# Side-chain changes in a minibinder against ATP synthase subunit delta

The starting design was a helical minibinder of 69 residues, modelled against a largely helical surface of the cyanelle ATP synthase subunit delta from Cyanophora paradoxa.

Target sequence: MKQSAVVSKITQPYAEALLEMAQKYDIVETVNNDITLILNCLQNSTKLQQFLANPLVKKSSKKNFFEKTLAKEIHPYTFKFLLLVIDRGRISCLEIIAQKYQSLILKLTKTELAEVVTAVPLSSEQEAALNNIIKELTNANEVKLVFKIDQNLIGGFIINIGSKVVDASLLGQLLRIGNYLGLETV

Starting binder: DSDEENKKLISEAVEMIFNMDDDNEEVKEAAAKEMASQFPDEKERRQVLIALRVAIKLKKFLEEAEKAQ

A model of the two together, with the target as the first chain:
């Protein structure tokens, strides 16, 4: 789903505020686990997304919903943050806020996120080789690979690194990766 | 891959629980526990169970929101 520039500008401060709170109380990983749980719920339920985004649903009803479902499962400060987002009228952006928090955490660990789209699954040996190559290209401490299968690809692969897919300095390196792995573009 | 298949299974289970034509939340809770038991990893099983419990509660809250209009 494409984010508008307006939504990104609105949501970034919320993700940053959450990280600042988490750092202050030394609960960065705890909050990250809570955020991952919340994101999983949102991504597996279109109805939940619609409920939270519906302006006709009262803020008190949205708060009561989180009280009855998540309050006992997450850290109290994470829960208080959810209530704040509801009060500020931004709960419809919760998925994006959560994703931005996760991105901020990855930057703290110098971890790069790479999405790899192939026509067929890669072997574990191919995955390890790709991990090492991307690690060197990005000068990252760690690289997390997210694999997608697109059966419409006739050989070859697509790699998205961070927010940048096409960079003239990276394009040549990505073509070399393709040759190294024995994958060919159409 | 296996992660993509697990996400499909979770989304389908959430949809099934949400659409259960039964007002008895204890019946839905029992079904949710049975569905979650298919996931052998304890951390993943907990996340799935919580997602299913969210689905159980969501239907009532949507119905109450519609009545308030």
């Amino acid at each position: 789903m494409k984010q508008s520039a307006v939504v990104s500008k609105i949501t970034q401060p919320y993700a940053e505020a959450l990280l600042e709170m988490a750092q202050k109380y030394d609960i960065v990983e705890t909050v990250n686990n809570d955020i991952t749980l919340i994101l999983n719920c949102l991504q597996n339920s279109t109805k939940l997304q619609q409920f939270l985004a519906n302006p006709l649903v009262k803020k008190s009803s949205k708060k009561n919903f989180f009280e009855k479902t998540l309050a006992k499962e997450i850290h109290p400060y994470t829960f208080k943050f959810l209530l704040l987002v509801i009060d500020r009228g931004r709960i419809s952006c919760l998925e994006i806020i959560a994703q931005k928090y996760q991105s901020l955490i990855l930057k703290l660990t110098k971890t790069e996120l790479a999405e790899v789209v192939t026509a067929v699954p890669l072997s574990s040996e191919q995955e390890a080789a790709l991990n090492n190559i991307i690690k060197e290209l990005t000068n990252a401490n760690e690289v997390k690979l997210v694999f997608k299968i697109d059966q419409n690809l006739i050989g070859g692969f697509i790699i998205n690194i961070g927010s940048k897919v096409v960079d003239a300095s990276l394009l040549g390196q990505l073509l070399r990766i393709g040759n190294y792995l024995g994958l060919e573009t159409v | 891959d296996s992660d993509e298949e697990n996400k499909k299974l979770i989304s389908e289970a959430v949809e099934m629980i949400f659409n259960m034509d039964d007002d008895n939340e204890e019946v839905k809770e029992a079904a949710a526990k049975e569905m979650a038991s298919q996931f052998p990893d304890e951390k993943e099983r907990r996340q799935v169970l919580i997602a299913l419990r969210v689905a159980i509660k969501l239907k009532k809250f949507l119905e109450e929101a519609e009545k308030a209009q």

All structures and outcomes described here were computed from predicted complexes and their interfaces, and none was measured.

The binder's third helix supplied most of the interface. At one end, its R46 formed a salt bridge with target E73, while its Q47 and I50 rested against target L37. Further along, binder V54, L58, F61 and L62 covered a hydrophobic patch formed by target L48, F51 and F65, and binder K57 lay on target T69. The first helix added a flanking strip, with binder I10, S11 and V14 gathered around target N44 and binder F18 against target K47.

## 1. R46→F/R53→Q

With the binder carrying R46→F/R53→Q, the predicted complex appeared far less stable than that of the starting design. Binder R46 had engaged both the carboxylate and the backbone of target E73, whereas binder R53 had only grazed that residue. The variant could not be placed reliably on the target, so its new contacts were unknown. Removing both positive charges beside a glutamate was a plausible cause, although neither change was tested alone.

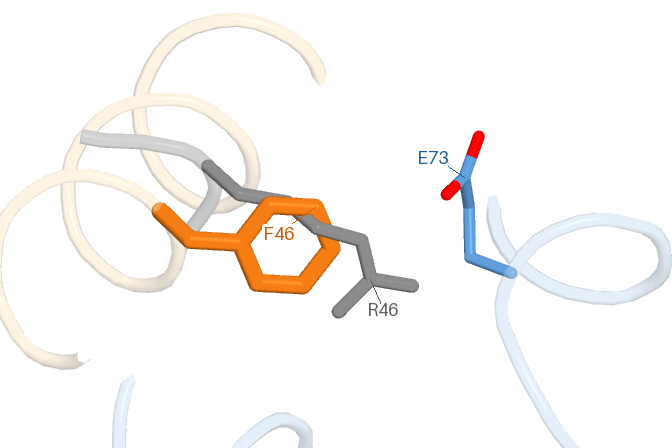
Binder R46→F beside target E73, with the old side chain in gray, the new one in orange and the target residue in blue. Only one of the repeated predictions is pictured each time, with dashes for its possible hydrogen bonds; the description keeps to bonds found in a majority of the models.

## 2. F61→Y

Once F61→Y was made, the predicted interaction was preserved at about the starting level. The tyrosine ring lay against target F51, N64 and F65, as the phenylalanine had, and the new residue added a hydrogen bond to N64. Binder L62 also came into contact with target K47. A polar group must give up bonds to water in order to bond across an interface, which may explain the lack of net gain. The starting design was retained.

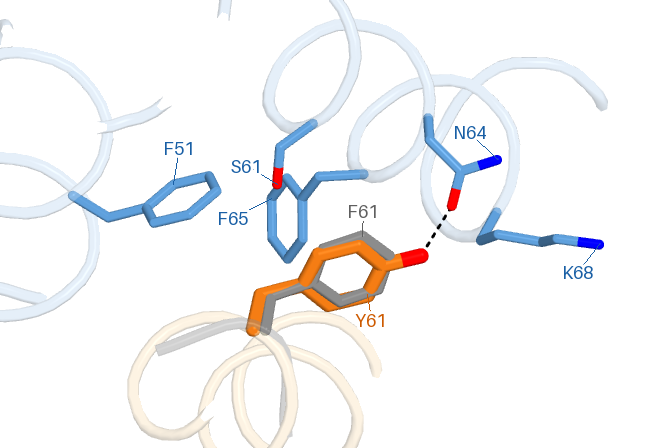
Binder F61→Y among target F51, S61, N64, F65 and K68.

## 3. K57→I/F61→Y

With K57→I/F61→Y in place, the binder was predicted to roughly match the starting design. Binder Y61 again bonded to target N64. Where binder K57 had touched target T69, isoleucine reached F65 and K68 as well. Since the tyrosine alone had been neutral, the wider nonpolar contact at position 57 apparently added little, and neither change was kept.

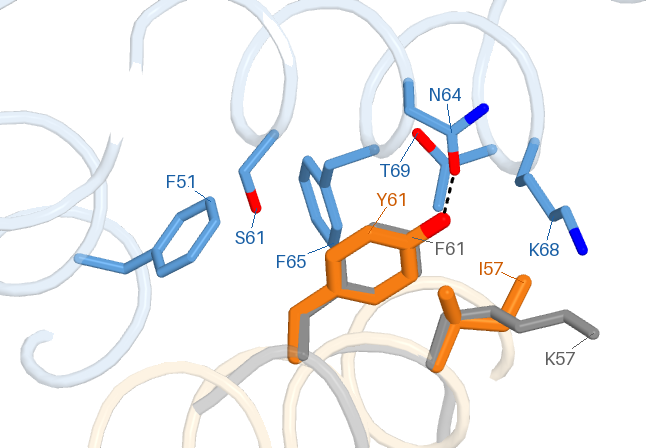
Binder K57→I and F61→Y with target F51, N64, F65, K68 and T69.

## 4. R46→A/A51→H

When binding was modelled for the R46→A/A51→H variant, the result was a large loss relative to the starting design. Alanine at binder position 46 gave up the bonds to target E73 and found no lasting partner. At position 51, where alanine had scarcely reached target N40 and C41, histidine pressed against both and against N44.

Nearby, binder S11 lost its hydrogen bond to target N44, and binder Q47 came away from target L37. The missing salt bridge, crowding by the imidazole ring, or both could have been responsible.

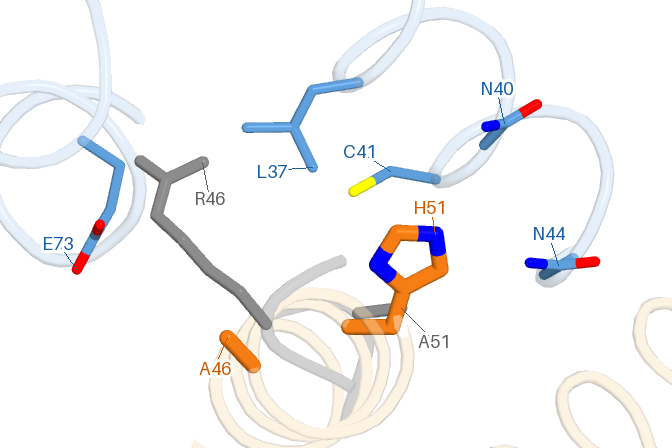
Binder R46→A and A51→H with target L37, N40, C41, N44 and E73.

## 5. Q47→F/K57→F

The Q47→F/K57→F changes were predicted to hurt binding severely. Binder Q47 had rested on target L37 and binder K57 on target T69, but the variant gave no dependable arrangement for comparison. Rigid aromatic rings may have fitted poorly where flexible polar chains had lain, though the effect could not be assigned to either position.

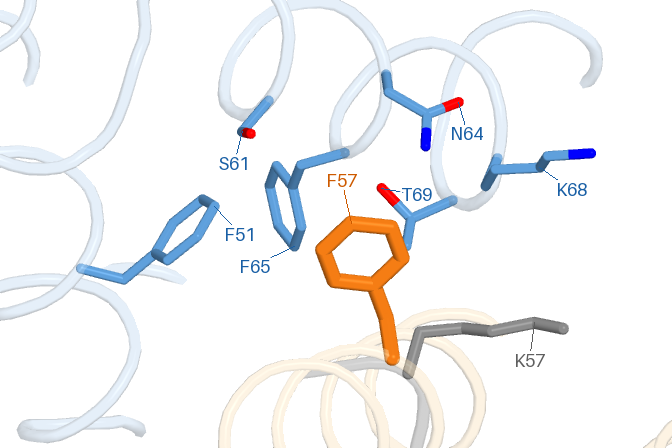
Binder K57→F near target F51, N64, F65, K68 and T69.

## 6. V54→M

The V54→M variant was one to keep, as it was predicted to bind better than the starting design. Valine had contacted target L48, F65 and T69. Methionine retained F65 and T69 and, in place of L48, reached C41 and L70, while binder F61 gained a contact with target K68.

Valine is short and branches close to the backbone, whereas methionine is long and pliable. It probably filled the hydrophobic space between the target's helices more completely. This variant became the best design so far and the basis for the next changes.

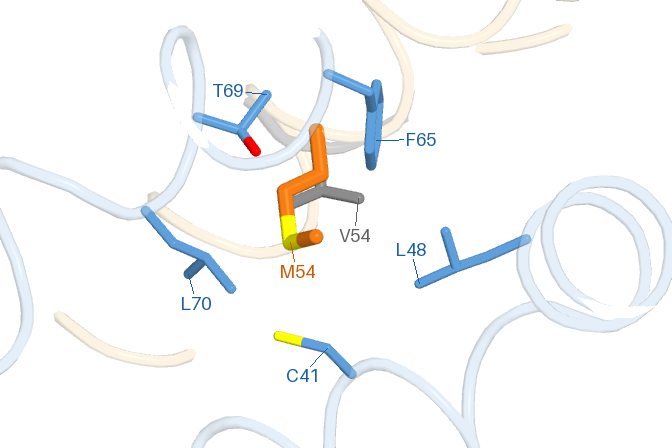
Binder V54→M among target C41, L48, F65, T69 and L70.

## 7. R46→K/F61→N

Carrying R46→K/F61→N, the binder formed a modelled complex that appeared much less stable than that of the best design so far. Lysine preserved the charge at binder position 46 but made no persistent contact with target E73, suggesting that the reach and bonding geometry of arginine mattered. Binder N61 still touched target F51 and F65 but no longer met N64 or K68, and it offered much less nonpolar surface than a ring. Either change could have accounted for the loss.

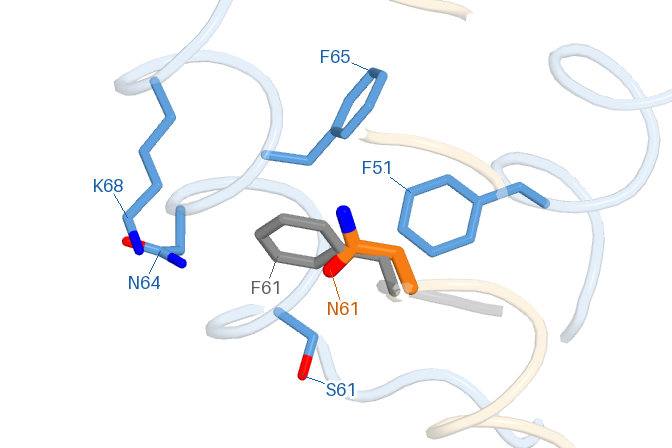
Binder F61→N with target F51, S61, N64, F65 and K68.

## 8. K7→N/A51→N

Once K7→N/A51→N was introduced, the predicted interaction with the target was strengthened. Binder K7 had only brushed target Q43 and N44, whereas N7 formed hydrogen bonds to target N40 and N44. Binder A51 had made marginal contact with target C41, whereas N51 settled against it and also bonded to N40.

Binder Q47 gained a hydrogen bond to the backbone of target L37 and a contact with N40. Binder K57 reached target F65, while binder V14 lost contact with target S45.

Amides both donate and accept hydrogen bonds, so the new asparagines seemed well matched to those of the target. Their separate contributions were not resolved. Both were carried forward with M54 as the best design so far.

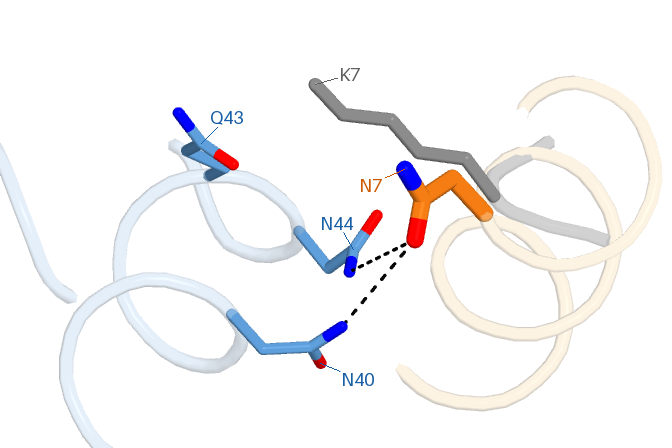
Binder K7→N beside target N40, Q43 and N44.

## 9. L62→A

With L62→A in place, the binder was predicted to fall far short of the best design so far. Leucine had lain against target K47 and F51, and without it no trustworthy binding arrangement emerged. A methyl group could hardly cover the same surface, so this single change suggested that nonpolar bulk at position 62 helped to seat the third helix.

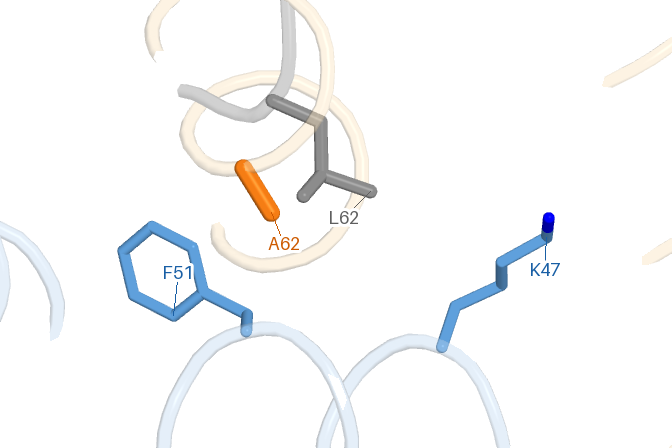
Binder L62→A with target K47 and F51, the variant superimposed on the earlier design's pose.

## 10. F61→Y

Binding was examined for F61→Y in the design now bearing N7, N51 and M54, and the computed result was near parity. As before, the ring kept its contacts with target F51, N64 and F65, and a hydrogen bond to N64 appeared. The site again seemed to accept either aromatic residue, and binder F61 was retained.

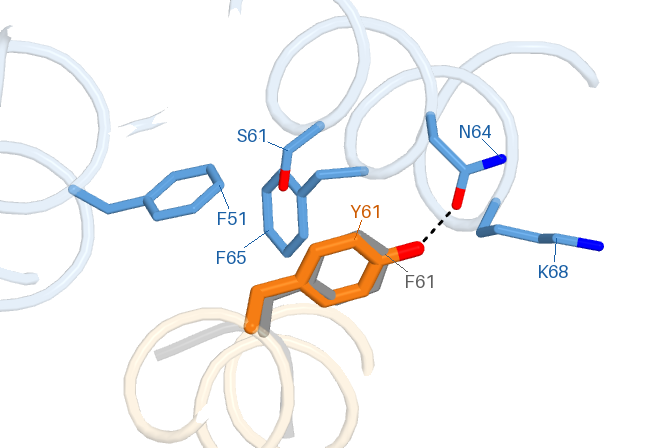
Binder F61→Y against target F51, S61, N64, F65 and K68.

## 11. F18→L/L62→T

The F18→L/L62→T changes hurt predicted binding. Binder F18 and L62 had both leaned on target K47, whose methylene chain offers a nonpolar surface. The smaller L18 had no stable contact with the target, and binder T62 left K47 and only skimmed target F51.

Elsewhere, binder R46 exchanged its salt bridge with target E73 for one with D34 and touched L37. Binder R53 met target T69, and binder I10 left target N44. The new contacts apparently did not make up for those lost. The result agreed with a need for bulk at position 62, although F18→L may also have contributed.

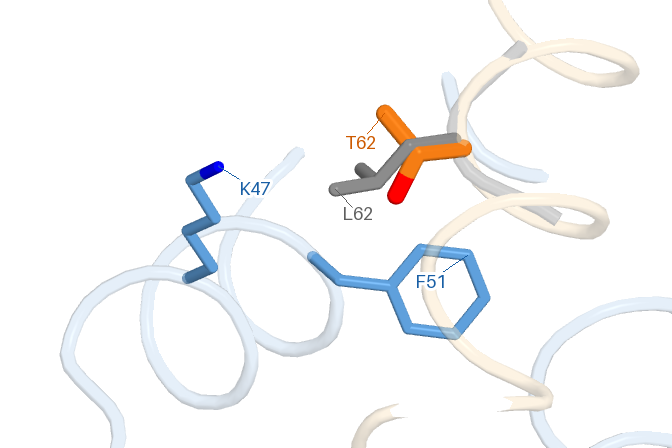
Binder L62→T beside target K47 and F51.

## 12. K57→V

The K57→V variant brought neither a clear gain nor a clear loss in predicted binding. Valine touched target F65 and T69 just as lysine had. Together with the earlier isoleucine, this suggested that an aliphatic surface sufficed here and that the positive charge was dispensable. The change was not carried forward.

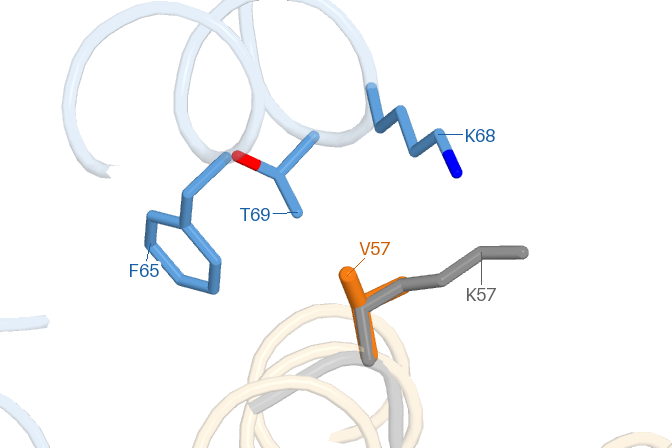
Binder K57→V with target F65, K68 and T69.

## 13. E29→M/F61→Y

With the binder carrying E29→M/F61→Y, the computed complex appeared far less stable than that of the best design so far. Position 29, on the binder's second helix, made no sustained target contact before or after. Binder Y61 kept target F51 but traded N64 and F65 for S61, and binder L62 left F51. Hydrogen bonds from binder N7 to target N44 and from binder Q47 to the backbone of target L37 disappeared, while binder R53 engaged target T69 and E73.

Because F61→Y alone had been neutral in this design, the result implicated E29→M, by itself or in combination. The contacts did not explain how it acted.

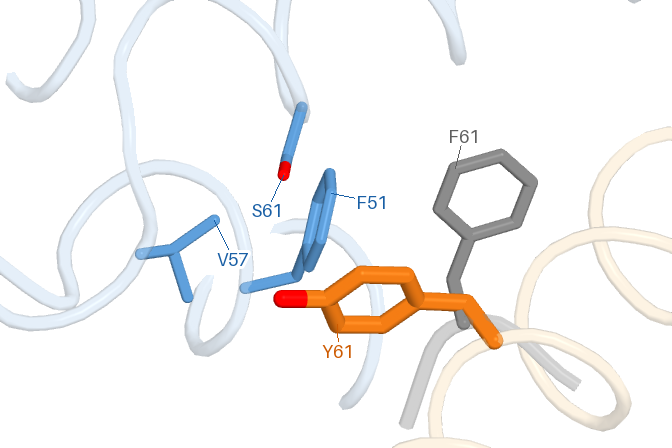
Binder F61→Y with target F51, V57 and S61, the old binder superimposed on the new pose.

## 14. Q47→D

Once Q47→D was made, the predicted interaction was badly undermined. Aspartate still touched target L37 but lost glutamine's hydrogen bond to that residue's backbone and its contact with N40. Binder N7 also lost its bonds to target N40 and N44, as did binder N51 to N40. The shorter, negatively charged side chain lacks an amide donor, and the spread of the losses suggested that Q47 supported the surrounding polar network.

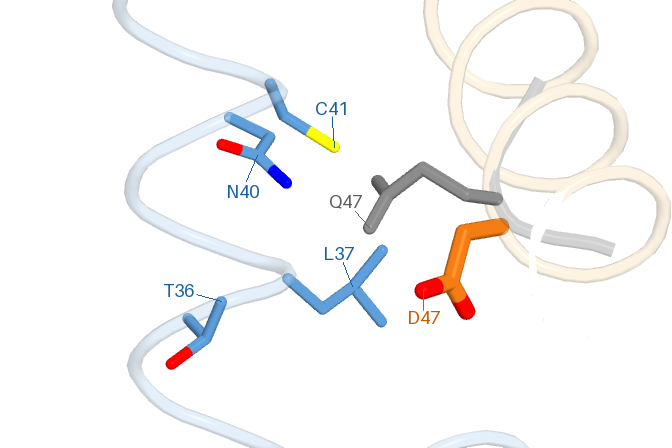
Binder Q47→D among target T36, L37, N40 and C41.

## 15. N51→Q/L58→Y

With N51→Q/L58→Y in place, the binder was expected to underperform the best design so far by a wide margin. Binder Q51 lay against target N40 and C41 but bonded to N44 instead of N40. Binder N7 lost its bonds to both target asparagines, and binder R46 lost its bond to the backbone of target E73.

Binder Y58 kept leucine's contacts with target K47, L48 and F51 and bonded to the K47 backbone, but no longer met F65. The longer amide may have disturbed the polar network, or the phenol may have suited the hydrophobic patch poorly. Neither change was kept.

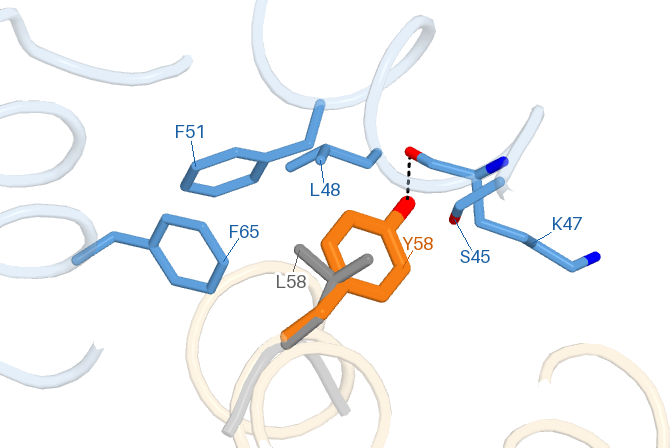
Binder L58→Y with target S45, K47, L48, F51 and F65.

## The final design and the target's preferences

The best design overall was variant 8, which combined K7→N/A51→N/V54→M. It had a confidently modelled interface and was predicted to bind far better than the starting design.

Final binder: DSDEENNKLISEAVEMIFNMDDDNEEVKEAAAKEMASQFPDEKERRQVLINLRMAIKLKKFLEEAEKAQ

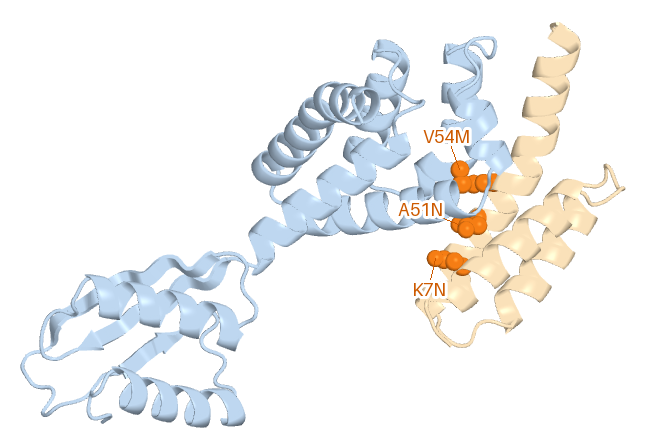
The whole final complex, with the target in pale blue, the binder in pale orange and the side chains changed by K7→N/A51→N/V54→M as orange spheres.

The predictions favored a binder that covered the target's hydrophobic patch with a long, flexible methionine at position 54, leucines at 58 and 62, and an aromatic ring at 61. Beside that patch, they favored amides facing target L37, N40 and N44: asparagines at binder positions 7 and 51, taken as a pair, and glutamine at 47. Binder R46 against target E73 and binder F18 against target K47 appeared worth preserving, although these, like L58, were replaced only alongside other changes. Binder position 57 accepted lysine, valine or isoleucine, and tyrosine at 61 offered no advantage over phenylalanine.

The clearest changes to avoid were shortening binder L62 to alanine and replacing binder Q47 with aspartate. Paired changes argued more tentatively against new rings at binder positions 46, 47, 51, 57 and 58, and against methionine at 29, even though it lay outside the interface. Overall, the predictions favored flexible nonpolar filling between the target's helices, bordered by amides of the length needed to meet its asparagines.